# Editing a nanobody against ribosomal protein bL21

The target is large ribosomal subunit protein bL21 from the Patescibacteria group.

Target sequence: MTKFAVIGTGGKQYLVKEGDVVVVDNLGLEKGAKVSFDTLAVFEDQGKNLEIGRPLLQDKTKGELIENLKGDKIRVGRFKSKVRYRKVRGYRHQLSKVRIIEI

Starting nanobody, numbered sequentially like the target: QVQLVESGGGLVQAGGSLRLSCAASGSISNIIAMGWYRQAPGKERELVAAIRSDGKTKYADSVKGRFTISRDNAKNTVYLQMNSLKPEDTAVYYCNFRKVIDNRYSREVDNYWGKGTPVTVSS

The two are predicted to dock like this:
């Protein structure tokens, strides 16, 4: 029986299942760190069970950080002037790869 | 671009009934769930009812047996039939669609929210 969850992190939501490797916005953690995600809904395989938070479910979805990485694409035409210097931190999307361990 | 439009709210006496509707104003695919939430003044938004794309439903305990959620798959429309209304049901009701967007790295979930339709139940 496979559980799916809608999790929240970084202002975004993701549909994941146990054992998935997912890429989310940077978590600021080191390889091997345990991660907990807010869980908004849980679905069991074949749609047998449905849990939806009010807005959040009590239990969090657990994962483990695999690696941090940066997005490949820079919208190189995005910078029209150097006045936008303080936006450099978000210039390449910083991401985290996480394995989902427990829903 | 998708917008959700609620209708059917209003003022009703306790014990009465209302039927809320929420329709998408555009093409929308990969919906995994639709639902209704409500927010009374000074309170947080709370789930009222939800329906999965496969028909499975979930209700808040406070509305079980009185409210019925349903959907029209062909029209991407969700309904909430509210019977035996009580003053504590007074709130702004919001519809919500959850859509999956696949990208290279993950399956993101976008939420679409309506603007809300007020429901007032007088005693």
């Amino acid at each position: 029986m496979t559980k799916f969850a809608v999790i929240g992190t970084g202002g975004k939501q993701y549909l994941v299942k146990e054992g998935d490797v997912v890429v989310v916005d940077n978590l600021g953690l080191e390889k091997g760190a345990k991660v907990s995600f807010d869980t908004l809904a849980v679905f069991e395989d074949q749609g047998k069970n449905l849990e939806i938070g009010r807005p959040l479910l009590q239990d969090k979805t657990k994962g483990e950080l695999i690696e941090n990485l940066k997005g490949d694409k820079i919208r190189v035409g995005r910078f029209k002037s150097k006045v936008r210097y303080r936006k450099v931190r978000g210039y390449r999307h910083q991401l985290s790869k996480v394995r989902i361990i427990e829903i | 671009q998708v917008q959700l439009v609620e209708s059917g709210g209003g003022l009703v006496q306790a014990g009465g009934s209302l039927r809320l509707s929420c329709a998408a104003s555009g093409s929308i695919s990969n919906i995994i769930a639709m639902g209704w939430y409500r927010q009374a003044p000074g309170k947080e938004r709370e789930l009222v009812a939800a329906i999965r794309s496969d028909g499975k439903t979930k209700y808040a305990d406070s509305v079980k047996g009185r409210f019925t959620i349903s959907r029209d798959n062909a029209k991407n429309t969700v309904y909430l039939q509210m019977n035996s209304l009580k003053p504590e049901d007074t709130a702004v009701y919001y519809c919500n669609f959850r859509k999956v967007i696949d990208n290279r790295y993950s399956r993101e979930v976008d939420n679409y929210w309506g603007k809300g339709t007020p429901v007032t139940v007088s005693s």

All structures and binding effects here are computed, and none has been tested experimentally.

Step 1. Might a variant with R to M at position 104 and S to R at 106 bind more poorly? Result: No; binding should be similar. In the binder's CDR3, M104 gives up a salt bridge to target D72. R106 keeps serine's contact with target Y14, adds V23 and pairs with D25, but sits near positively charged K12. Gains and losses may cancel, and neither edit is kept.

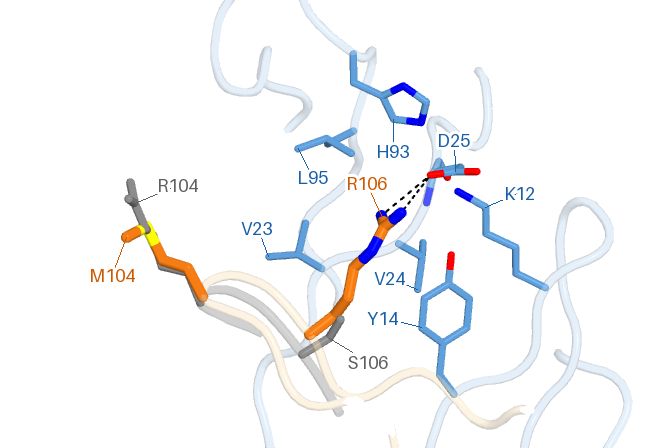
S106R and R104M with target K12, Y14, V23 and D25; close-ups show old side chains in gray, new ones in orange and target residues in blue. Throughout, dashed lines are the polar contacts of just the one model drawn; a bond that most other predictions lack is treated as absent in the text.

Step 2. How does V to I at position 109 alter the interaction? Result: It is predicted to be greatly diminished. This CDR3 valine nestles against target V6, Q13, Y14 and L15, with a backbone hydrogen bond to Q13. The variant cannot be placed reliably, suggesting little room for an extra carbon. Valine stays.

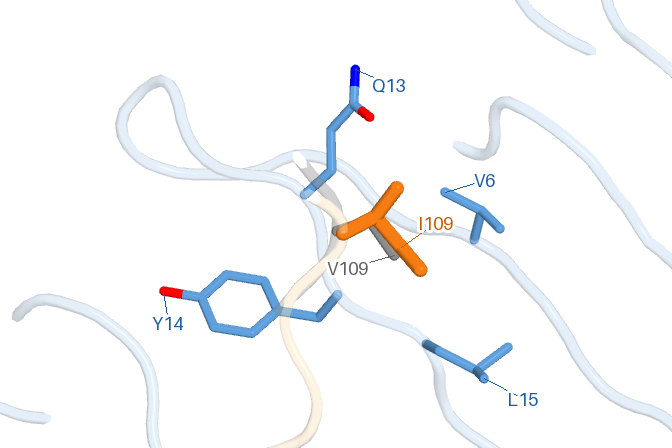
V109I with target V6, Q13, Y14 and L15.

Step 3. Does R to D at position 107 make this a weaker binder? Result: Yes, far weaker, by prediction. R107 in CDR3 lies against target L15, and their backbones hydrogen-bond. Aspartate leaves no dependable binding geometry, perhaps because it covers leucine poorly and brings negative charge near target D20. The edit is dropped.

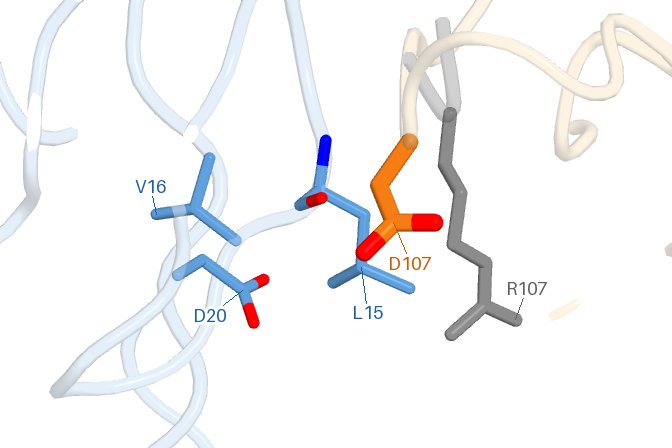
R107D overlaid on the earlier design's pose, with target L15, V16 and D20.

Step 4. Might a variant with V to I at position 100 bind more poorly? Result: Yes, much poorer binding is expected. V100, also in CDR3, makes a hydrophobic contact with target L15. Isoleucine has the same chemistry, yet its complex is uncertain, so size is the likely problem. Valine remains.

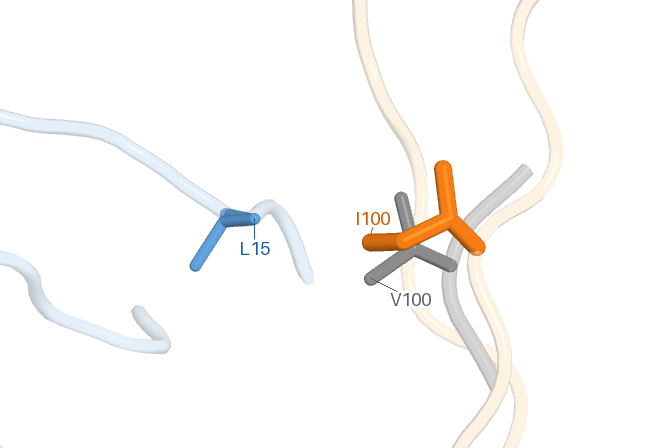
V100I with target L15.

Step 5. How does I to L at position 32 alter the interaction? Result: The predicted interaction is enhanced. In CDR1, isoleucine rests on target F43, whereas leucine only grazes V6, L15 and F43. Its different branching may suit this hydrophobic patch, though such light contacts do not clearly explain the gain. L32 enters the working design.

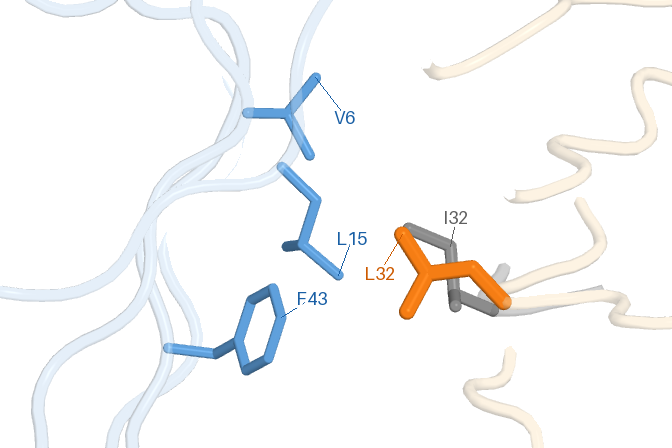
I32L with target V6, L15 and F43.

Step 6. Does V to K at position 109 make this a weaker binder? Result: Yes, it is modeled as far weaker. Valine's fit among target V6, Q13, Y14 and L15 gives way to an unresolved binding mode. Burying a charge is costly, but since isoleucine also fares badly, bulk alone may be enough. The edit is discarded.

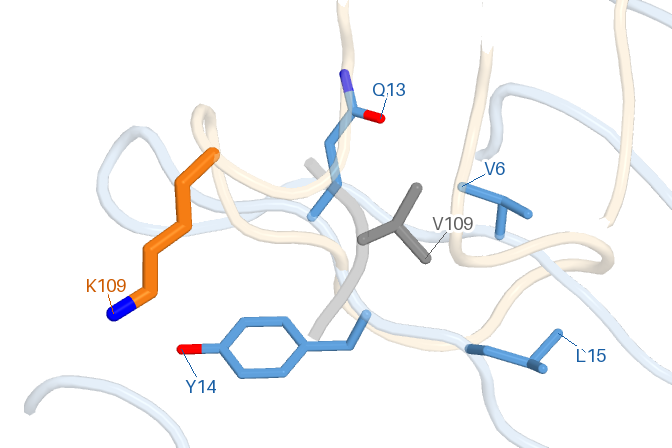
V109K overlaid on the earlier design's pose, with target V6, Q13, Y14 and L15.

Step 7. Might a variant with S to N at position 106 bind more poorly? Result: No; it should bind better. Serine touches target Y14. Asparagine retains that contact, reaches V23 and hydrogen-bonds to its backbone, as a neutral amide plausibly can along an exposed strand. Binder A50 also picks up target I52. N106 is carried forward.

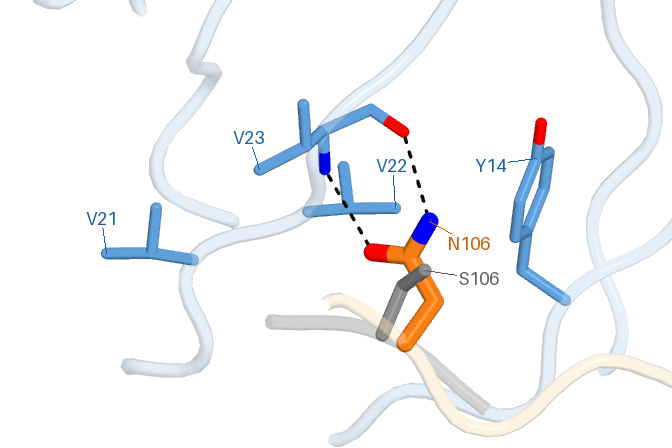
S106N with target Y14, V21, V22 and V23.

Step 8. How do R to H at position 98 and N to L at 106 alter the interaction? Result: It is expected to be greatly diminished. R98 in CDR3 brushes target V6, L40, A41 and I52, while N106 hydrogen-bonds to the backbone of target V23, which leucine's side chain cannot do. No convincing complex emerges, and either edit could be responsible. Both are dropped.

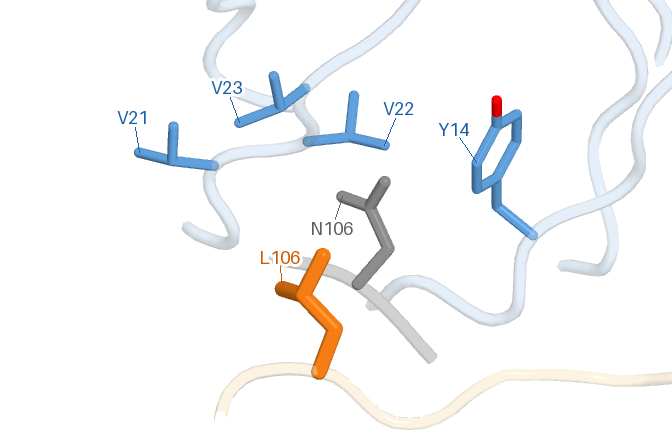
N106L overlaid on the earlier design's pose, with target Y14 and V23.

Step 9. Do R to K at position 52 and R to G at 104 make this a weaker binder? Result: No, a stronger one is predicted. In CDR2, K52 still lies on target F43 and trades a hydrogen bond to the E44 backbone for contact with L50. Binder K56 now bonds to that backbone and touches target G47. G104 loses the salt bridge to target D72, which appears dispensable. Both edits are kept, with the credit undivided.

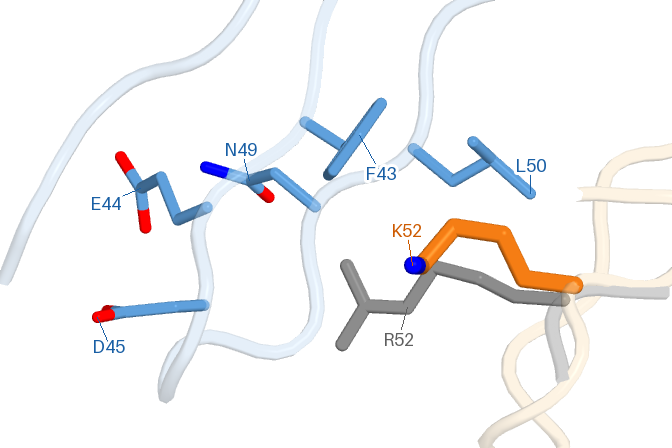
R52K with target F43, E44 and L50.

Step 10. Might a variant with A to P at position 50 and N to D at 106 bind more poorly? Result: Yes, far poorer binding is expected. A50 in CDR2 skims target L50 and I52, and N106 bonds to the backbone of target V23. The variant has no trustworthy placement. Proline may distort the binder's strand, or aspartate may miss the amide's hydrogen-bond donor. Neither is retained.

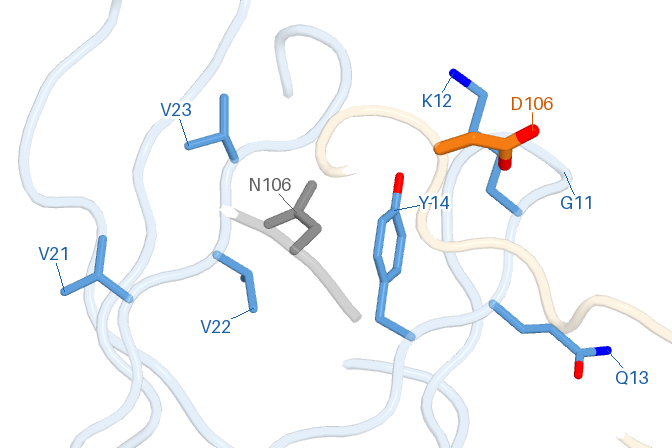
N106D overlaid on the earlier design's pose, with target Y14 and V23.

Step 11. How do S to D at position 29 and K to V at 56 alter the interaction? Result: The modeled interaction is enhanced. Position 29 in CDR1 makes no lasting contact before or after. In CDR2, V56 keeps lysine's contacts with target K48 and L50 but lets go of G47 and the E44 backbone. Removing positive charge beside K48 may help, though the edits are not tested separately. Both join the working design.

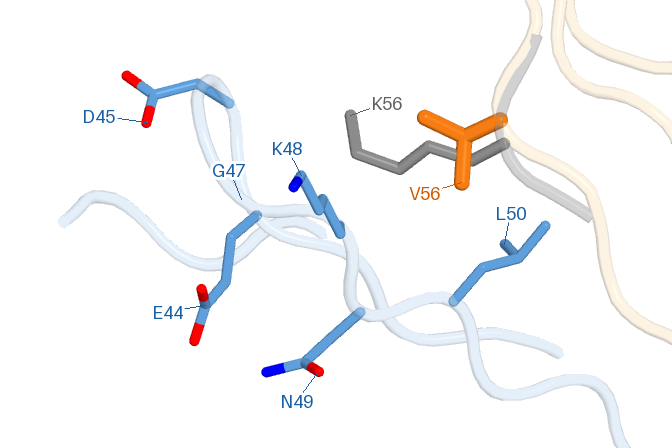
K56V with target E44, G47, K48 and L50.

Step 12. Does A to I at position 33 make this a weaker binder? Result: No, it is predicted to be stronger. This CDR1 alanine has no consistent target contact, while isoleucine reaches target I52, probably filling a hydrophobic gap. Binder L32 and A50 also settle against target L15 and I52 respectively, although binder V56 loses target L50. I33 is kept.

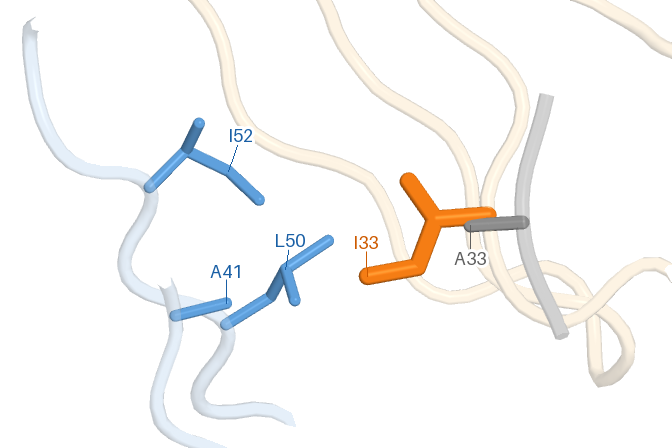
A33I with target A41, L50 and I52.

Step 13. Might a variant with K to R at position 52 and K to H at 58 bind more poorly? Result: Yes, poorer binding is expected. In CDR2, R52 stays on target F43 and hydrogen-bonds to the E44 and G47 backbones, but leaves L50. H58 keeps contact with target L50, bonds to its backbone and touches I52, but loses lysine's salt bridge to E51. The losses seem to outweigh the new bonds. Both lysines stay.

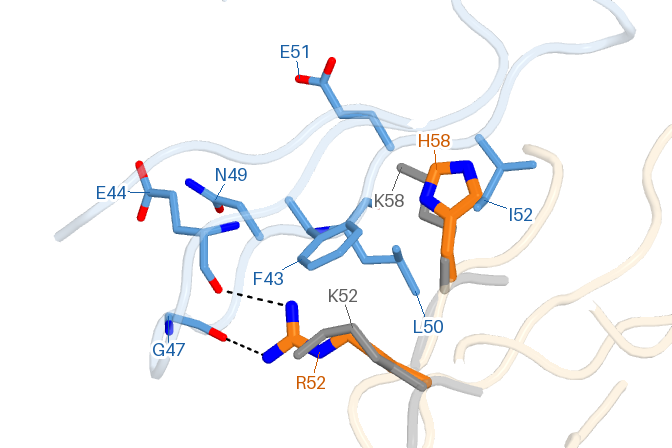
K52R and K58H with target F43, E44, G47, L50, E51 and I52.

Step 14. How do A to I at position 50 and N to E at 106 alter the interaction? Result: It is predicted to be sharply diminished. Binder A50 touches target I52, and N106 engages target Y14 and V23. The variant's position is uncertain. Isoleucine might crowd a site shared with binder I33, or glutamate might fail to replace asparagine's hydrogen bond. Both edits are set aside.

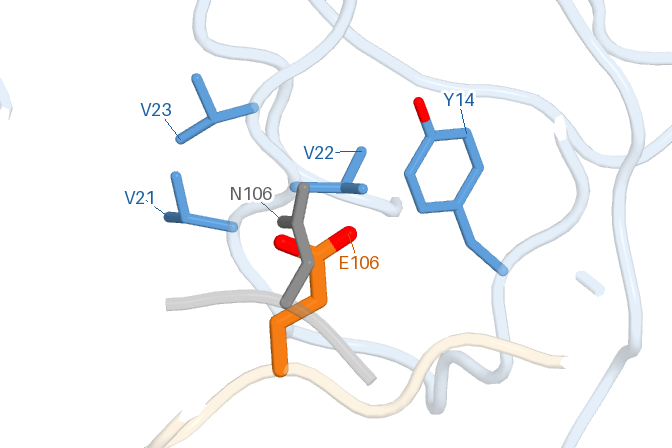
N106E overlaid on the earlier design's pose, with target Y14 and V23.

Step 15. Do V to F at position 56 and R to Y at 98 make this a weaker binder? Result: Yes, weaker in the prediction. F56 extends valine's contact with target K48 to N49 and L50. Y98 meets target V6, replacing arginine's glancing contacts with L40, A41 and I52. Binder K52 bonds to the target's E44 backbone, while binder A50 loses target I52. The rings may shift the fit, but the contacts give no clear cause. Neither is kept.

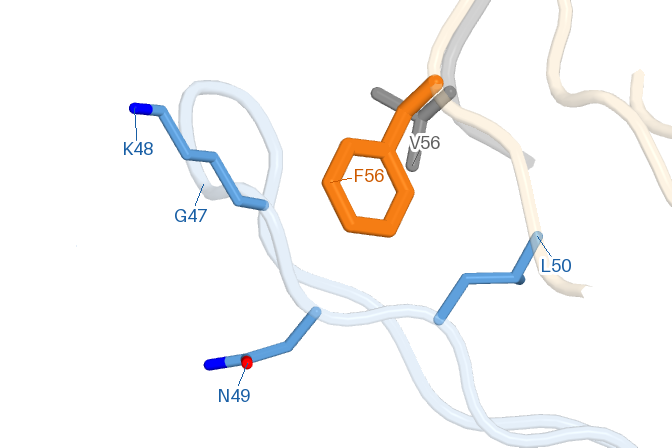
V56F with target K48, N49 and L50.

Step 16. Might a variant with R to I at position 107 bind more poorly? Result: No; binding should be similar. Isoleucine preserves the packing and backbone hydrogen bond with target L15. It sheds both a salt bridge to target D20 and a likely repulsion from K17, and binder V100 slips off target L15. Positive charge at 107 thus seems optional. The working design keeps arginine.

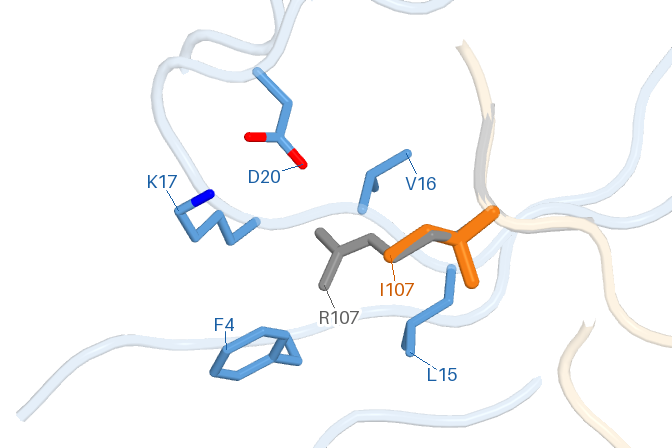
R107I with target L15, K17 and D20.

The best design comes from step 12 and is predicted to bind far better than the start, with a confidently modeled interface. It carries S29D, I32L, A33I, R52K, K56V, R104G and S106N.

Final sequence: QVQLVESGGGLVQAGGSLRLSCAASGSIDNILIMGWYRQAPGKERELVAAIKSDGVTKYADSVKGRFTISRDNAKNTVYLQMNSLKPEDTAVYYCNFRKVIDNGYNREVDNYWGKGTPVTVSS

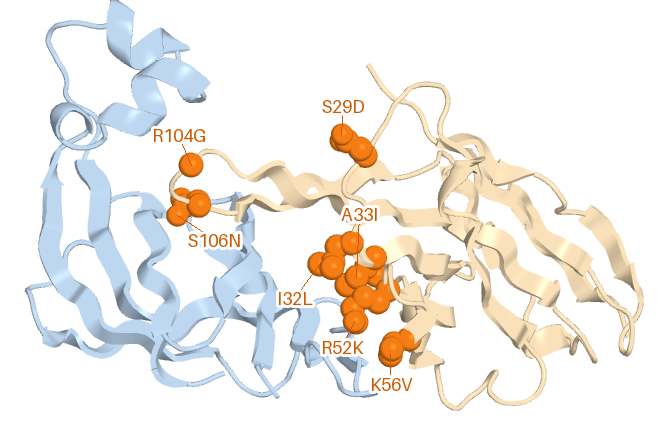
The final complex, with the target pale blue, the binder pale orange and side chains that differ from the start as orange spheres.

What does this target want? The predictions favor a CDR3 that pairs its backbone with target Q13 and L15, through binder positions 109 and 107. They favor compact valines at 100 and 109, arginine or isoleucine at 107, and asparagine at 106 to bond to the target's V23 backbone. Binder Y105, E108 and N111 also contact this face, but are never varied.

Around target F43, L50 and I52, the predictions favor aliphatic side chains, with leucine at binder position 32, isoleucine at 33 and a small alanine at 50. The preferred CDR2 also has lysines at 52 and 58 and valine at 56, though the evidence for 50, 52, 56 and 58 comes from paired edits.

The clearest things to avoid are extra bulk at 100 or 109 and aspartate at 107. Leucine or an acid at 106, proline or isoleucine at 50, histidine or tyrosine at 98, and phenylalanine at 56 also appear in poorer predicted binders, but always alongside another edit.